Target, a carrier domain-containing protein from Xenorhabdus: MTDPELKNWLIDYLTPYFQRHDIPIGVHVSFDSLGLDSSSRVTLIAQLEKVLQKKLDPILGYEYPTIQSLTEYILQSEQTS

Starting antibody Fv, with VH and VL each numbered sequentially: VH: QVQLQESGPGLVKPSETLSLTCTVSGFSDDPGPWHWVRQAPGKGLEWLGVIHDDDLAAYNTPFTSRLTISVDTSKNQFSLKLSSVTAADTAVYYCARKDIFQEMHWGQGTLVTVSS VL: EIVLTQSPDFQSVTPKEKVTITCRASQSVENLLHWYQQKPDQSPKLLIKHASYRMSGIPSRFSGSGSGTDFTLTINSLEAEDAATYYCQQTGSQPRTFGQGTKLEIK

Modelled complex:
Amino acid sequence: MTDPELKNWLIDYLTPYFQRHDIPIGVHVSFDSLGLDSSSRVTLIAQLEKVLQKKLDPILGYEYPTIQSLTEYILQSEQTS
Amino acid sequence: QVQLQESGPGLVKPSETLSLTCTVSGFSDDPGPWHWVRQAPGKGLEWLGVIHDDDLAAYNTPFTSRLTISVDTSKNQFSLKLSSVTAADTAVYYCARKDIFQEMHWGQGTLVTVSS
Amino acid sequence: EIVLTQSPDFQSVTPKEKVTITCRASQSVENLLHWYQQKPDQSPKLLIKHASYRMSGIPSRFSGSGSGTDFTLTINSLEAEDAATYYCQQTGSQPRTFGQGTKLEIK
């Protein structure tokens, strides 16, 4: 799994949120600005679990609330796990 | 493994609504994202929009007033409705899914002709 | 939106020769540029992702290079089966866009 691969998936997944809020695509835009509520963030992490085929703590959608930060965390955890 | 199959009428009259369905087989739990792309005869590929299984969609700017993409996760289907069609909407329509490794899973494509 | 301009639009090529196709983006897409091959009556096939990563099962005669705004697909020692239309696609910005296509024919 590479940085561009994970970022591209997250961009594709979140594109409807960017468009709905009329926000230009950006990896540093916060999930708060995109309007992700509690259930949407949990759903995002659950979908990432399916594509990565590993368990993820649902809190990651809050601790790492941008495409950039979430990607960095996930890729670092793959190296140490 | 993921297989996509487009279905719908091949002929649509001008001003009517073009309606297509994509059925996904192989992975019933796949969250998407799911894409629609078209190709007019002799022309290049044109991205239409994307949807994921929580029923949120985004559309290419020229289509935002005419295009609706929806999903039925219980049937592993997603669909496209393009209203007020003209001859310019004649194209092969593809559904597609790009996995996390950027591999594209395309349907076979279905030609839709807009003609009186 | 980001416009991708391919060159050439069309090229007739002798087998075993080298072919170079370019794609220029109107703004930087970093390395988020992909190359597709489409043969007549078939859906597009991904050849190269992220400018230079060749997909599994793609012959080594295909290679990609570039970053930012200028990208190249190279086919070394063209085979008859490589007669197709080639498209670049960017995924660095929405809407995701394709180049206009480059048609290769075999002499």
């Amino acid at each position: 799994m590479t940085d561009p691969e994970l970022k591209n998936w997250l961009i594709d997944y979140l594109t409807p949120y960017f468009q709905r809020h009329d926000i230009p695509i950006g990896v540093h835009v916060s999930f708060d600005s995109l309007g992700l509520d509690s259930s949407s963030r949990v759903t995002l992490i659950a979908q990432l679990e399916k594509v990565l085929q590993k368990k993820l703590d649902p809190i990651l959608g809050y601790e790492y609330p941008t495409i950039q930060s979430l990607t960095e965390y996930i890729l670092q955890s793959e190296q140490t796990s | 493994q993921v297989q996509l199959q487009e279905s719908g009428p091949g002929l649509v009259k001008p001003s009517e609504t073009l309606s297509l369905t994509c059925t996904v087989s192989g992975f019933s739990d796949d969250p998407g994202p799911w894409h629609w792309v078209r190709q007019a005869p002799g022309k290049g590929l044109e991205w239409l929009g994307v949807i994921h299984d929580d029923d949120l969609a985004a559309y290419n700017t020229p289509f935002t007033s005419r295009l609706t993409i929806s999903v039925d996760t219980s049937k592993n289907q997603f669909s496209l409705k393009l209203s007020s069609v003209t001859a310019a909407d004649t194209a092969v329509y593809y559904c597609a899914r790009k996995d996390i490794f950027q591999e594209m899973h395309w349907g076979q494509g279905t030609l839709v002709t807009v003609s009186s | 939106e980001i416009v991708l301009t391919q060159s050439p639009d069309f090229q007739s090529v002798t087998p075993k020769e080298k072919v170079t196709i370019t794609c220029r983006a109107s703004q930087s897409v970093e390395n988020l540029l992909h190359w597709y091959q489409q043969k007549p009556d078939q859906s597009p096939k991904l050849l190269i992702k992220h400018a230079s990563y060749r997909m599994s099962g793609i012959p080594s005669r295909f290679s990609g290079s570039g970053s930012g705004t200028d990208f190249t697909l190279t086919i070394n020692s063209l085979e008859a089966e490589d007669a197709a239309t080639y498209y670049c696609q960017q995924t660095g910005s929405q809407p995701r866009t394709f180049g206009q296509g480059t048609k290769l024919e075999i002499k």

All structures and binding outcomes were computed with a model rather than measured.

The first candidate set VH P31L/VL Q94D against the starting design, and the predicted advantage went to the starting design. VH P31, in CDR-H1, had rested against target Q47, while VL Q94, in CDR-L3, had hydrogen-bonded to target T15 and touched I25. The candidate could not be placed reliably on the target, and neither substitution could be blamed alone.

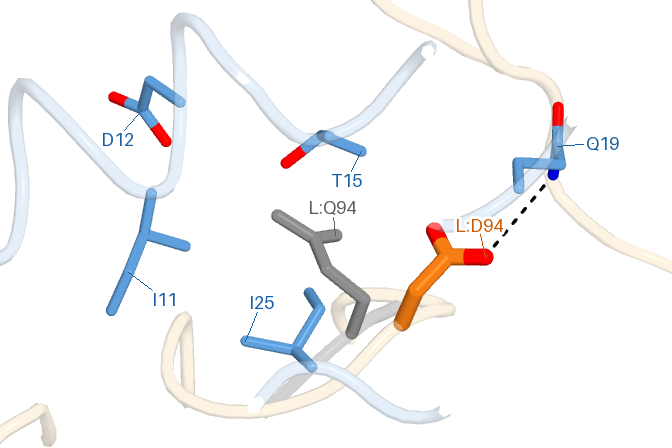
VL Q94D near target D12, T15 and I25, with the old side chain in gray, the new one in orange and target residues in blue. Throughout, dashed lines are the polar contacts of just the one model drawn; the text goes by what most predictions agree on, which may be fewer bonds.

With VH A58L/VL K49R, the binder was predicted to bind less readily. The small VH A58, in CDR-H2, had fitted against target T15, P16 and Q19, and framework residue VL K49 had formed a salt bridge with target E5. Leucine may have been too bulky, or arginine poorly shaped for that bridge, but no dependable pose emerged to settle it.

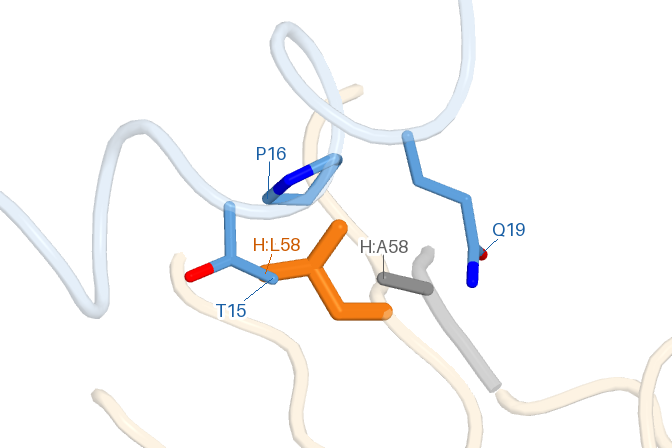
VH A58L, laid onto the earlier design's pose, beside target T15, P16 and Q19.

The candidate carrying VH G32A/VL K49F underperformed the incumbent, still the starting design, in modelled binding. VH G32, in CDR-H1, had only grazed target W9. Phenylalanine at VL 49 removed the charge that paired with target E5, a plausible cost, although the pose was uncertain and the alanine may also have contributed.

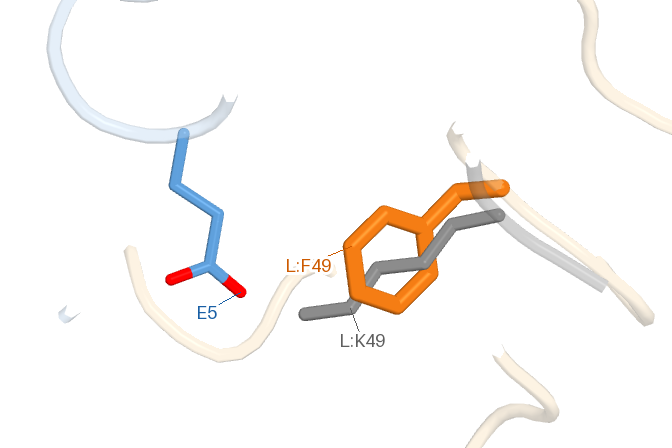
VL K49F, laid onto the earlier design's pose, beside target E5.

The VH Q102A/VL Q94K candidate was expected to bind less strongly. VH Q102, in CDR-H3, had hydrogen-bonded to the backbone of target E5 and leaned on N8. An alanine side chain could not make that bond, and lysine changed the partner of target T15. The model found no convincing placement, so these remained possible causes only.

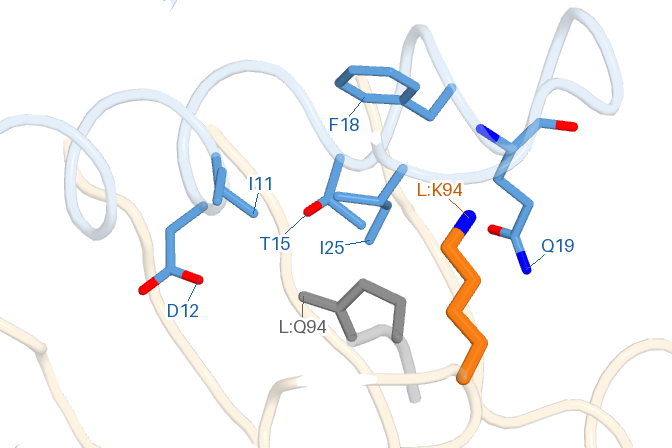
VL Q94K near target D12, T15, F18 and I25.

Swapping in VH P33F gave a much stronger predicted binder. Proline at this CDR-H1 position had touched only target D12, whereas phenylalanine also reached W9 and Y13, aromatic neighbours on the same helix face that probably suited its flat, nonpolar ring. Elsewhere, VL L32 and VL T91 gained contacts with target N8, and VL R96 gained a hydrogen bond to target T15. VH P31 left target Q47, and VH I100 left target M1. This candidate became the incumbent.

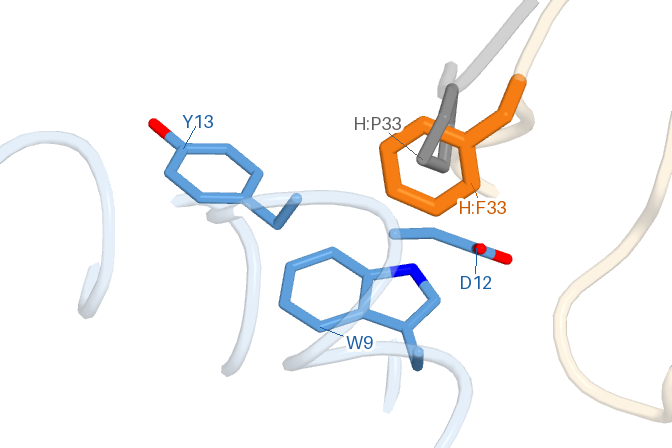
VH P33F with target W9, D12 and Y13.

Incorporating VH D53P/VH E103D raised predicted affinity, and both substitutions were carried forward. Neither position, in CDR-H2 and CDR-H3 respectively, held a steady contact with the target before or after. However, VH P31 now lay against target W9 and hydrogen-bonded to it through its own backbone. An indirect change in loop shape seemed likely, though neither substitution could be credited separately.

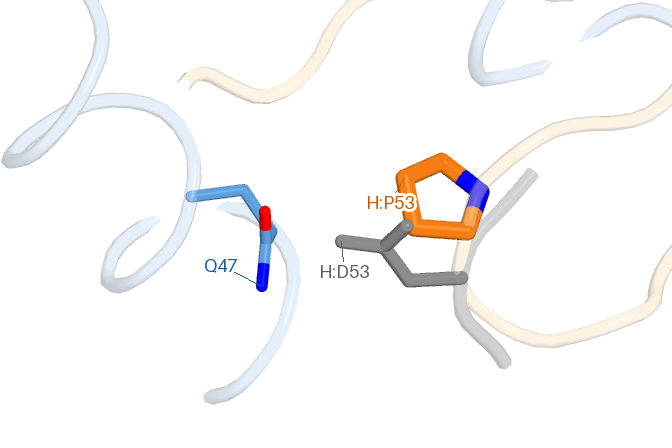
VH D53P with target Q47.

Between VH P31S/VL S93I and the new incumbent, predicted binding favored the incumbent by a wide margin. Serine kept the backbone hydrogen bond to target W9 but lost proline's packing against W9, K50 and V51. VL position 93, in CDR-L3, only brushed target I25 either way, while VL R96 lost its hold on target T15. The missing proline ring was a plausible cause, but it was not tested alone.

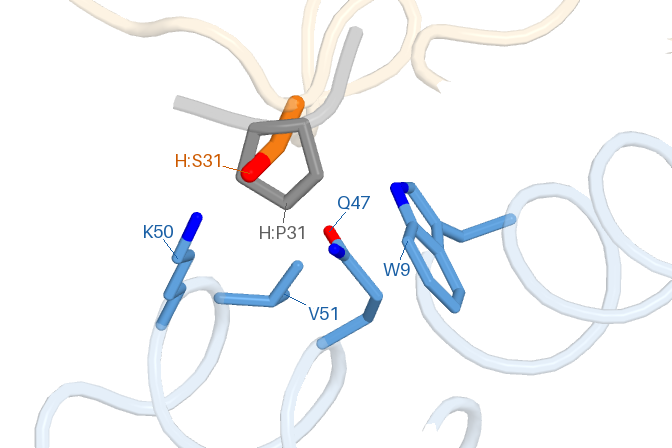
VH P31S with target W9, Q47, K50 and V51.

Given VL T91Q/VL Q94S, the binder was modelled as binding far less readily. In CDR-L3, VL T91 had hydrogen-bonded to target N8 through both backbone and side chain, and VL Q94 had covered target T15 and I25. Lengthening one side chain and shortening the other may have spoiled that fit, but the new arrangement was too uncertain to read.

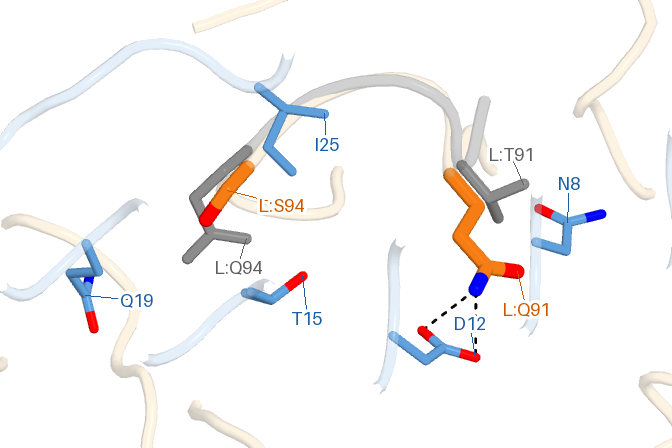
VL T91Q/VL Q94S with target N8, D12, T15 and I25.

The binder carrying VL Q94A alone fell short of the incumbent in predicted binding. Alanine still touched target I25 but no longer reached T15, and VL R96 also stopped packing against that threonine. A new contact between VH I100 and target W9 did not compensate. Glutamine's reach and neutral amide appeared useful here, consistent with the earlier paired substitutions to aspartate, lysine and serine.

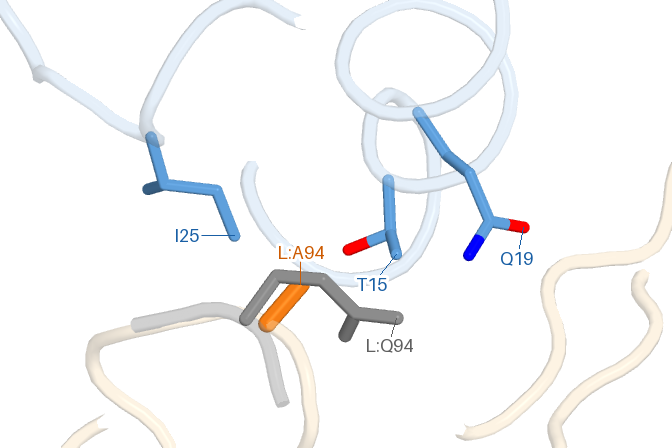
VL Q94A with target T15, Q19 and I25.

The VH I100V candidate was expected to bind about as strongly as the incumbent. Both branched, nonpolar side chains met target V51 from CDR-H3, suggesting that isoleucine's extra carbon added little. The incumbent kept its isoleucine.

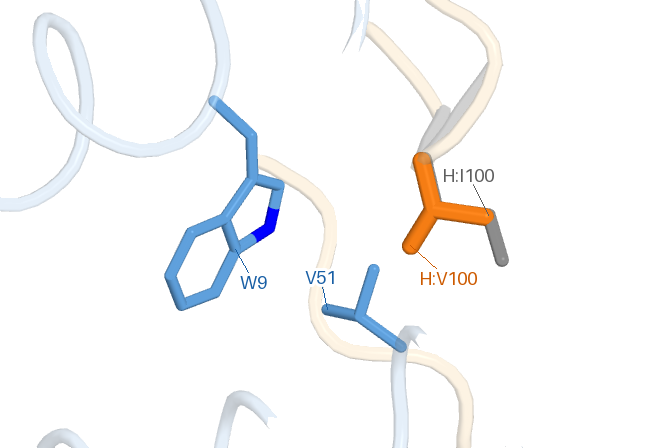
VH I100V with target W9 and V51.

Swapping in VL H50W left a much weaker predicted binder. In CDR-L2, histidine had sat against target P4 and E5 and hydrogen-bonded to N8. Tryptophan touched all of them but made no such bond. Contacts shifted elsewhere too: VH D54 gained a hydrogen bond to target Q47, while VH Q102 lost its packing with target E5 and VL L32 with target P4. The site seemed to prefer a compact polar ring.

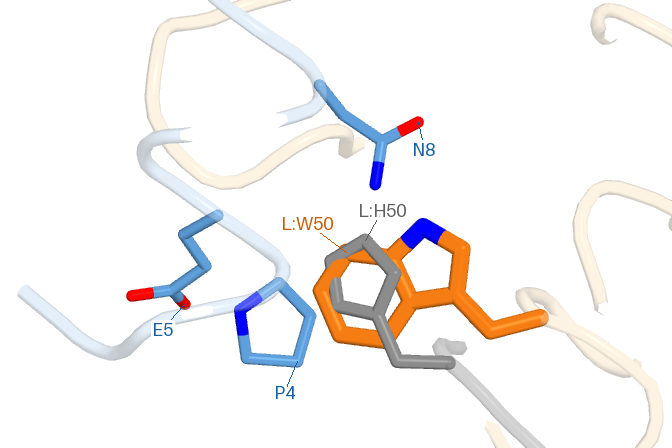
VL H50W with target P4, E5 and N8.

Incorporating VH Y59D sharply reduced computed affinity. This CDR-H2 residue kept its backbone hydrogen bond to target Q19, and aspartate even added a side-chain bond to it, so the contacts did not explain the loss. Tyrosine may have supported the antibody's own structure.

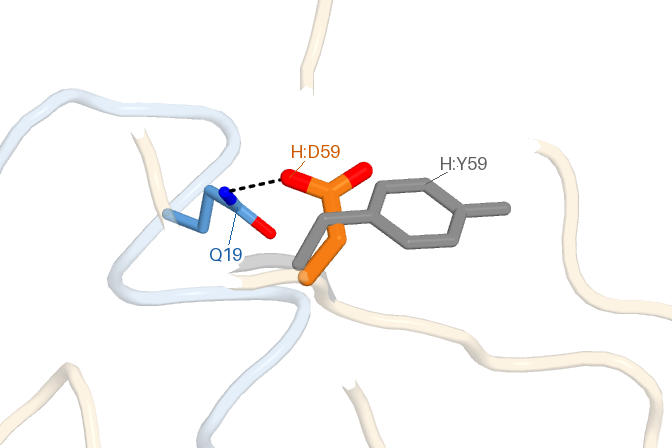
VH Y59D with target Q19.

For VH L56P versus the incumbent, the predicted advantage lay heavily with the incumbent. Leucine in CDR-H2 had covered target P16 and Y17, whereas proline only skimmed P16 and R20. VH P31 also lost its contacts with target W9 and V51. Proline's shorter reach and constrained backbone probably disturbed more than the local nonpolar patch.

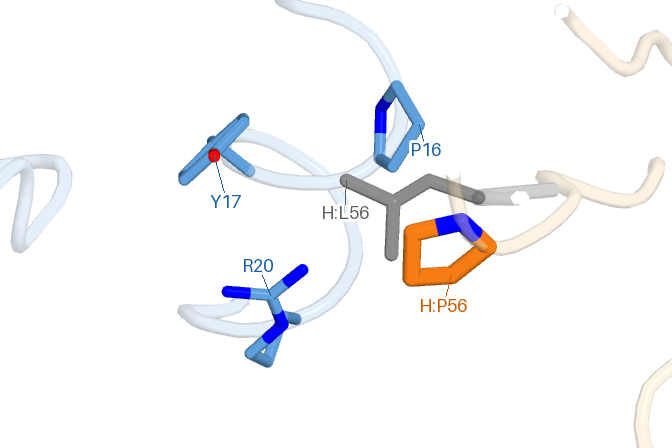
VH L56P with target P16, Y17 and R20.

With VH F33Y, the binder was predicted to engage the target far less readily. Phenylalanine had nestled among target W9, D12 and Y13, and adding a hydroxyl left no trustworthy pose. The site may have lacked room, or a bonding partner, for a polar group at the ring's tip.

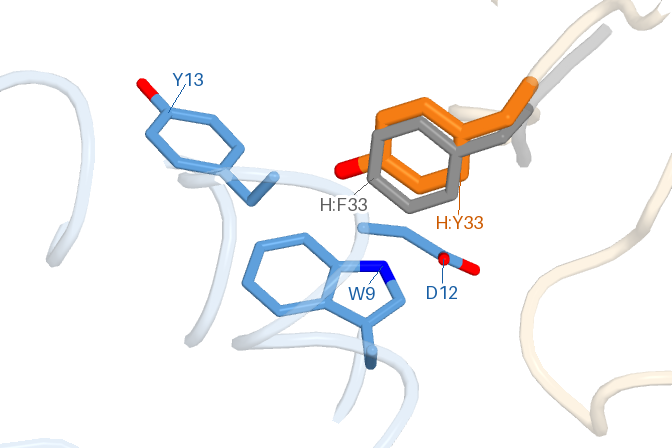
VH F33Y with target W9, D12 and Y13.

The candidate bearing VL H50V trailed the incumbent badly in modelled binding, and its position on the target was unresolved. Valine could not reproduce histidine's hydrogen bond to target N8 and offered less surface to P4 and E5. With both a larger and a smaller replacement faring poorly, that bond looked important.

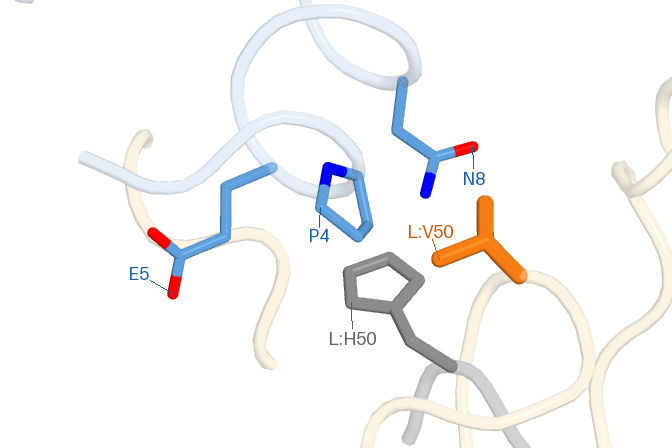
VL H50V with target P4, E5 and N8.

The VH H52N candidate was expected to bind more strongly and became the incumbent. Histidine in CDR-H2 had lain against target Y13 and P16. Asparagine gave up P16 but stayed against Y13 and hydrogen-bonded to its backbone. VH P53 and VH D54 also came into contact with target Y13, and the aspartate bonded to target Q47. The smaller amide may have let the loop settle closer.

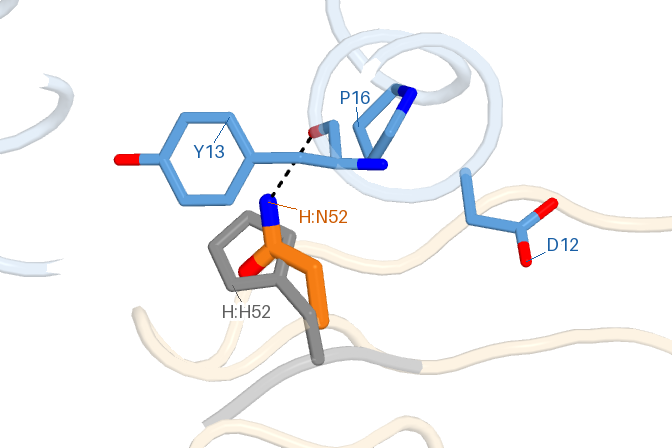
VH H52N with target D12, Y13 and P16.

Swapping VH F33W into this incumbent produced a far weaker predicted binder. Tryptophan met target W9, D12 and Y13 as phenylalanine had, but VH P31 lost its hydrogen bond and packing with target W9, and VH Q102 left target N8. VL N31 gained a contact with target P4. The larger ring apparently kept its own partners at its neighbours' expense.

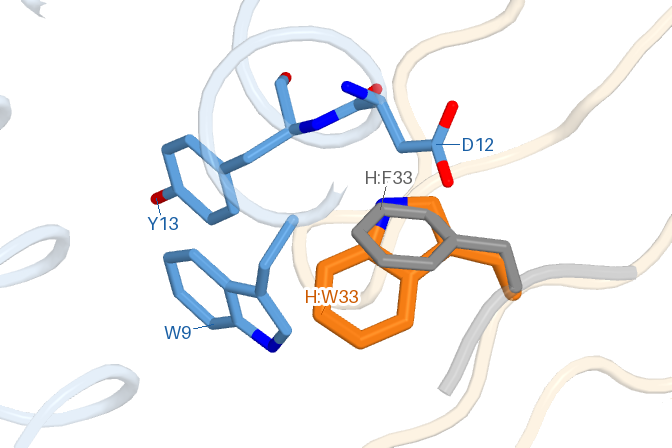
VH F33W with target W9, D12 and Y13.

Incorporating VH F33K greatly lowered predicted affinity. Although lysine could in principle have paired with target D12, no reliable pose formed. A flexible, charged chain was probably a poor replacement for the ring against target W9 and Y13.

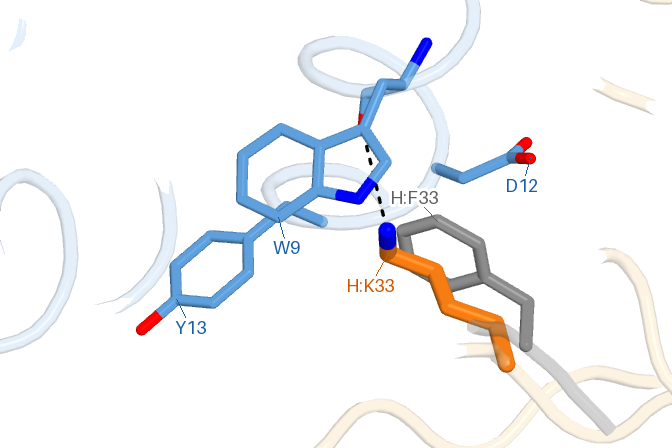
VH F33K with target W9, D12 and Y13.

The best design overall carried VH P33F/H52N/D53P/E103D with VL unchanged. Its interface was modelled with confidence, and it was predicted to bind far better than the starting design.

Final design: VH: QVQLQESGPGLVKPSETLSLTCTVSGFSDDPGFWHWVRQAPGKGLEWLGVINPDDLAAYNTPFTSRLTISVDTSKNQFSLKLSSVTAADTAVYYCARKDIFQDMHWGQGTLVTVSS VL: EIVLTQSPDFQSVTPKEKVTITCRASQSVENLLHWYQQKPDQSPKLLIKHASYRMSGIPSRFSGSGSGTDFTLTINSLEAEDAATYYCQQTGSQPRTFGQGTKLEIK

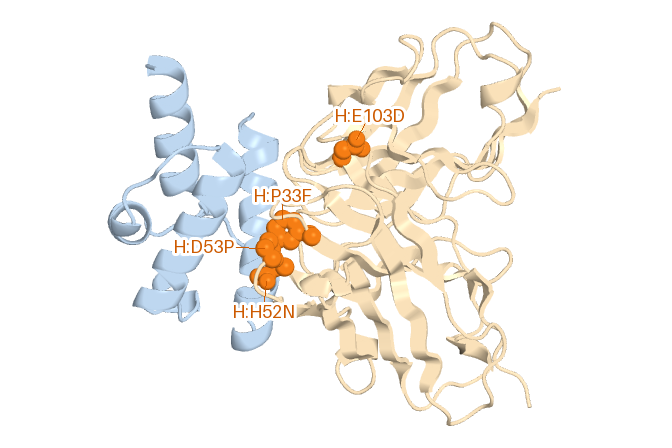
The final complex, with the target in pale blue, the binder in pale orange and side chains that differ from the start as orange spheres.

Taken together, the predictions favored a binder built around the target's helical face at N8, W9, D12 and Y13. The clearest preference was phenylalanine at VH 33, where proline, tyrosine, tryptophan and lysine all did much worse. Around it, they favored a small amide at VH 52 for the backbone of target Y13, leucine at VH 56 for target P16 and Y17, and probably proline at VH 31 for target W9, K50 and V51. VH 100 accepted isoleucine or valine against target V51, while VH P53 and VH D103 were supported only as a pair.

On the polar side, the predictions favored histidine at VL 50 for target N8 and glutamine at VL 94 for target T15 and I25. The best design also had VL T91 bonded to target N8, with salt bridges from VL K49 to target E5 and from VH K98 and VL R96 to target D12, though none of these was tested in isolation. The changes to avoid were extra bulk or polarity at VH 33, loss of the hydrogen bond at VL 50, proline at VH 56, trimming VL 94, and aspartate in place of VH Y59, where an added hydrogen bond still came with much weaker predicted binding.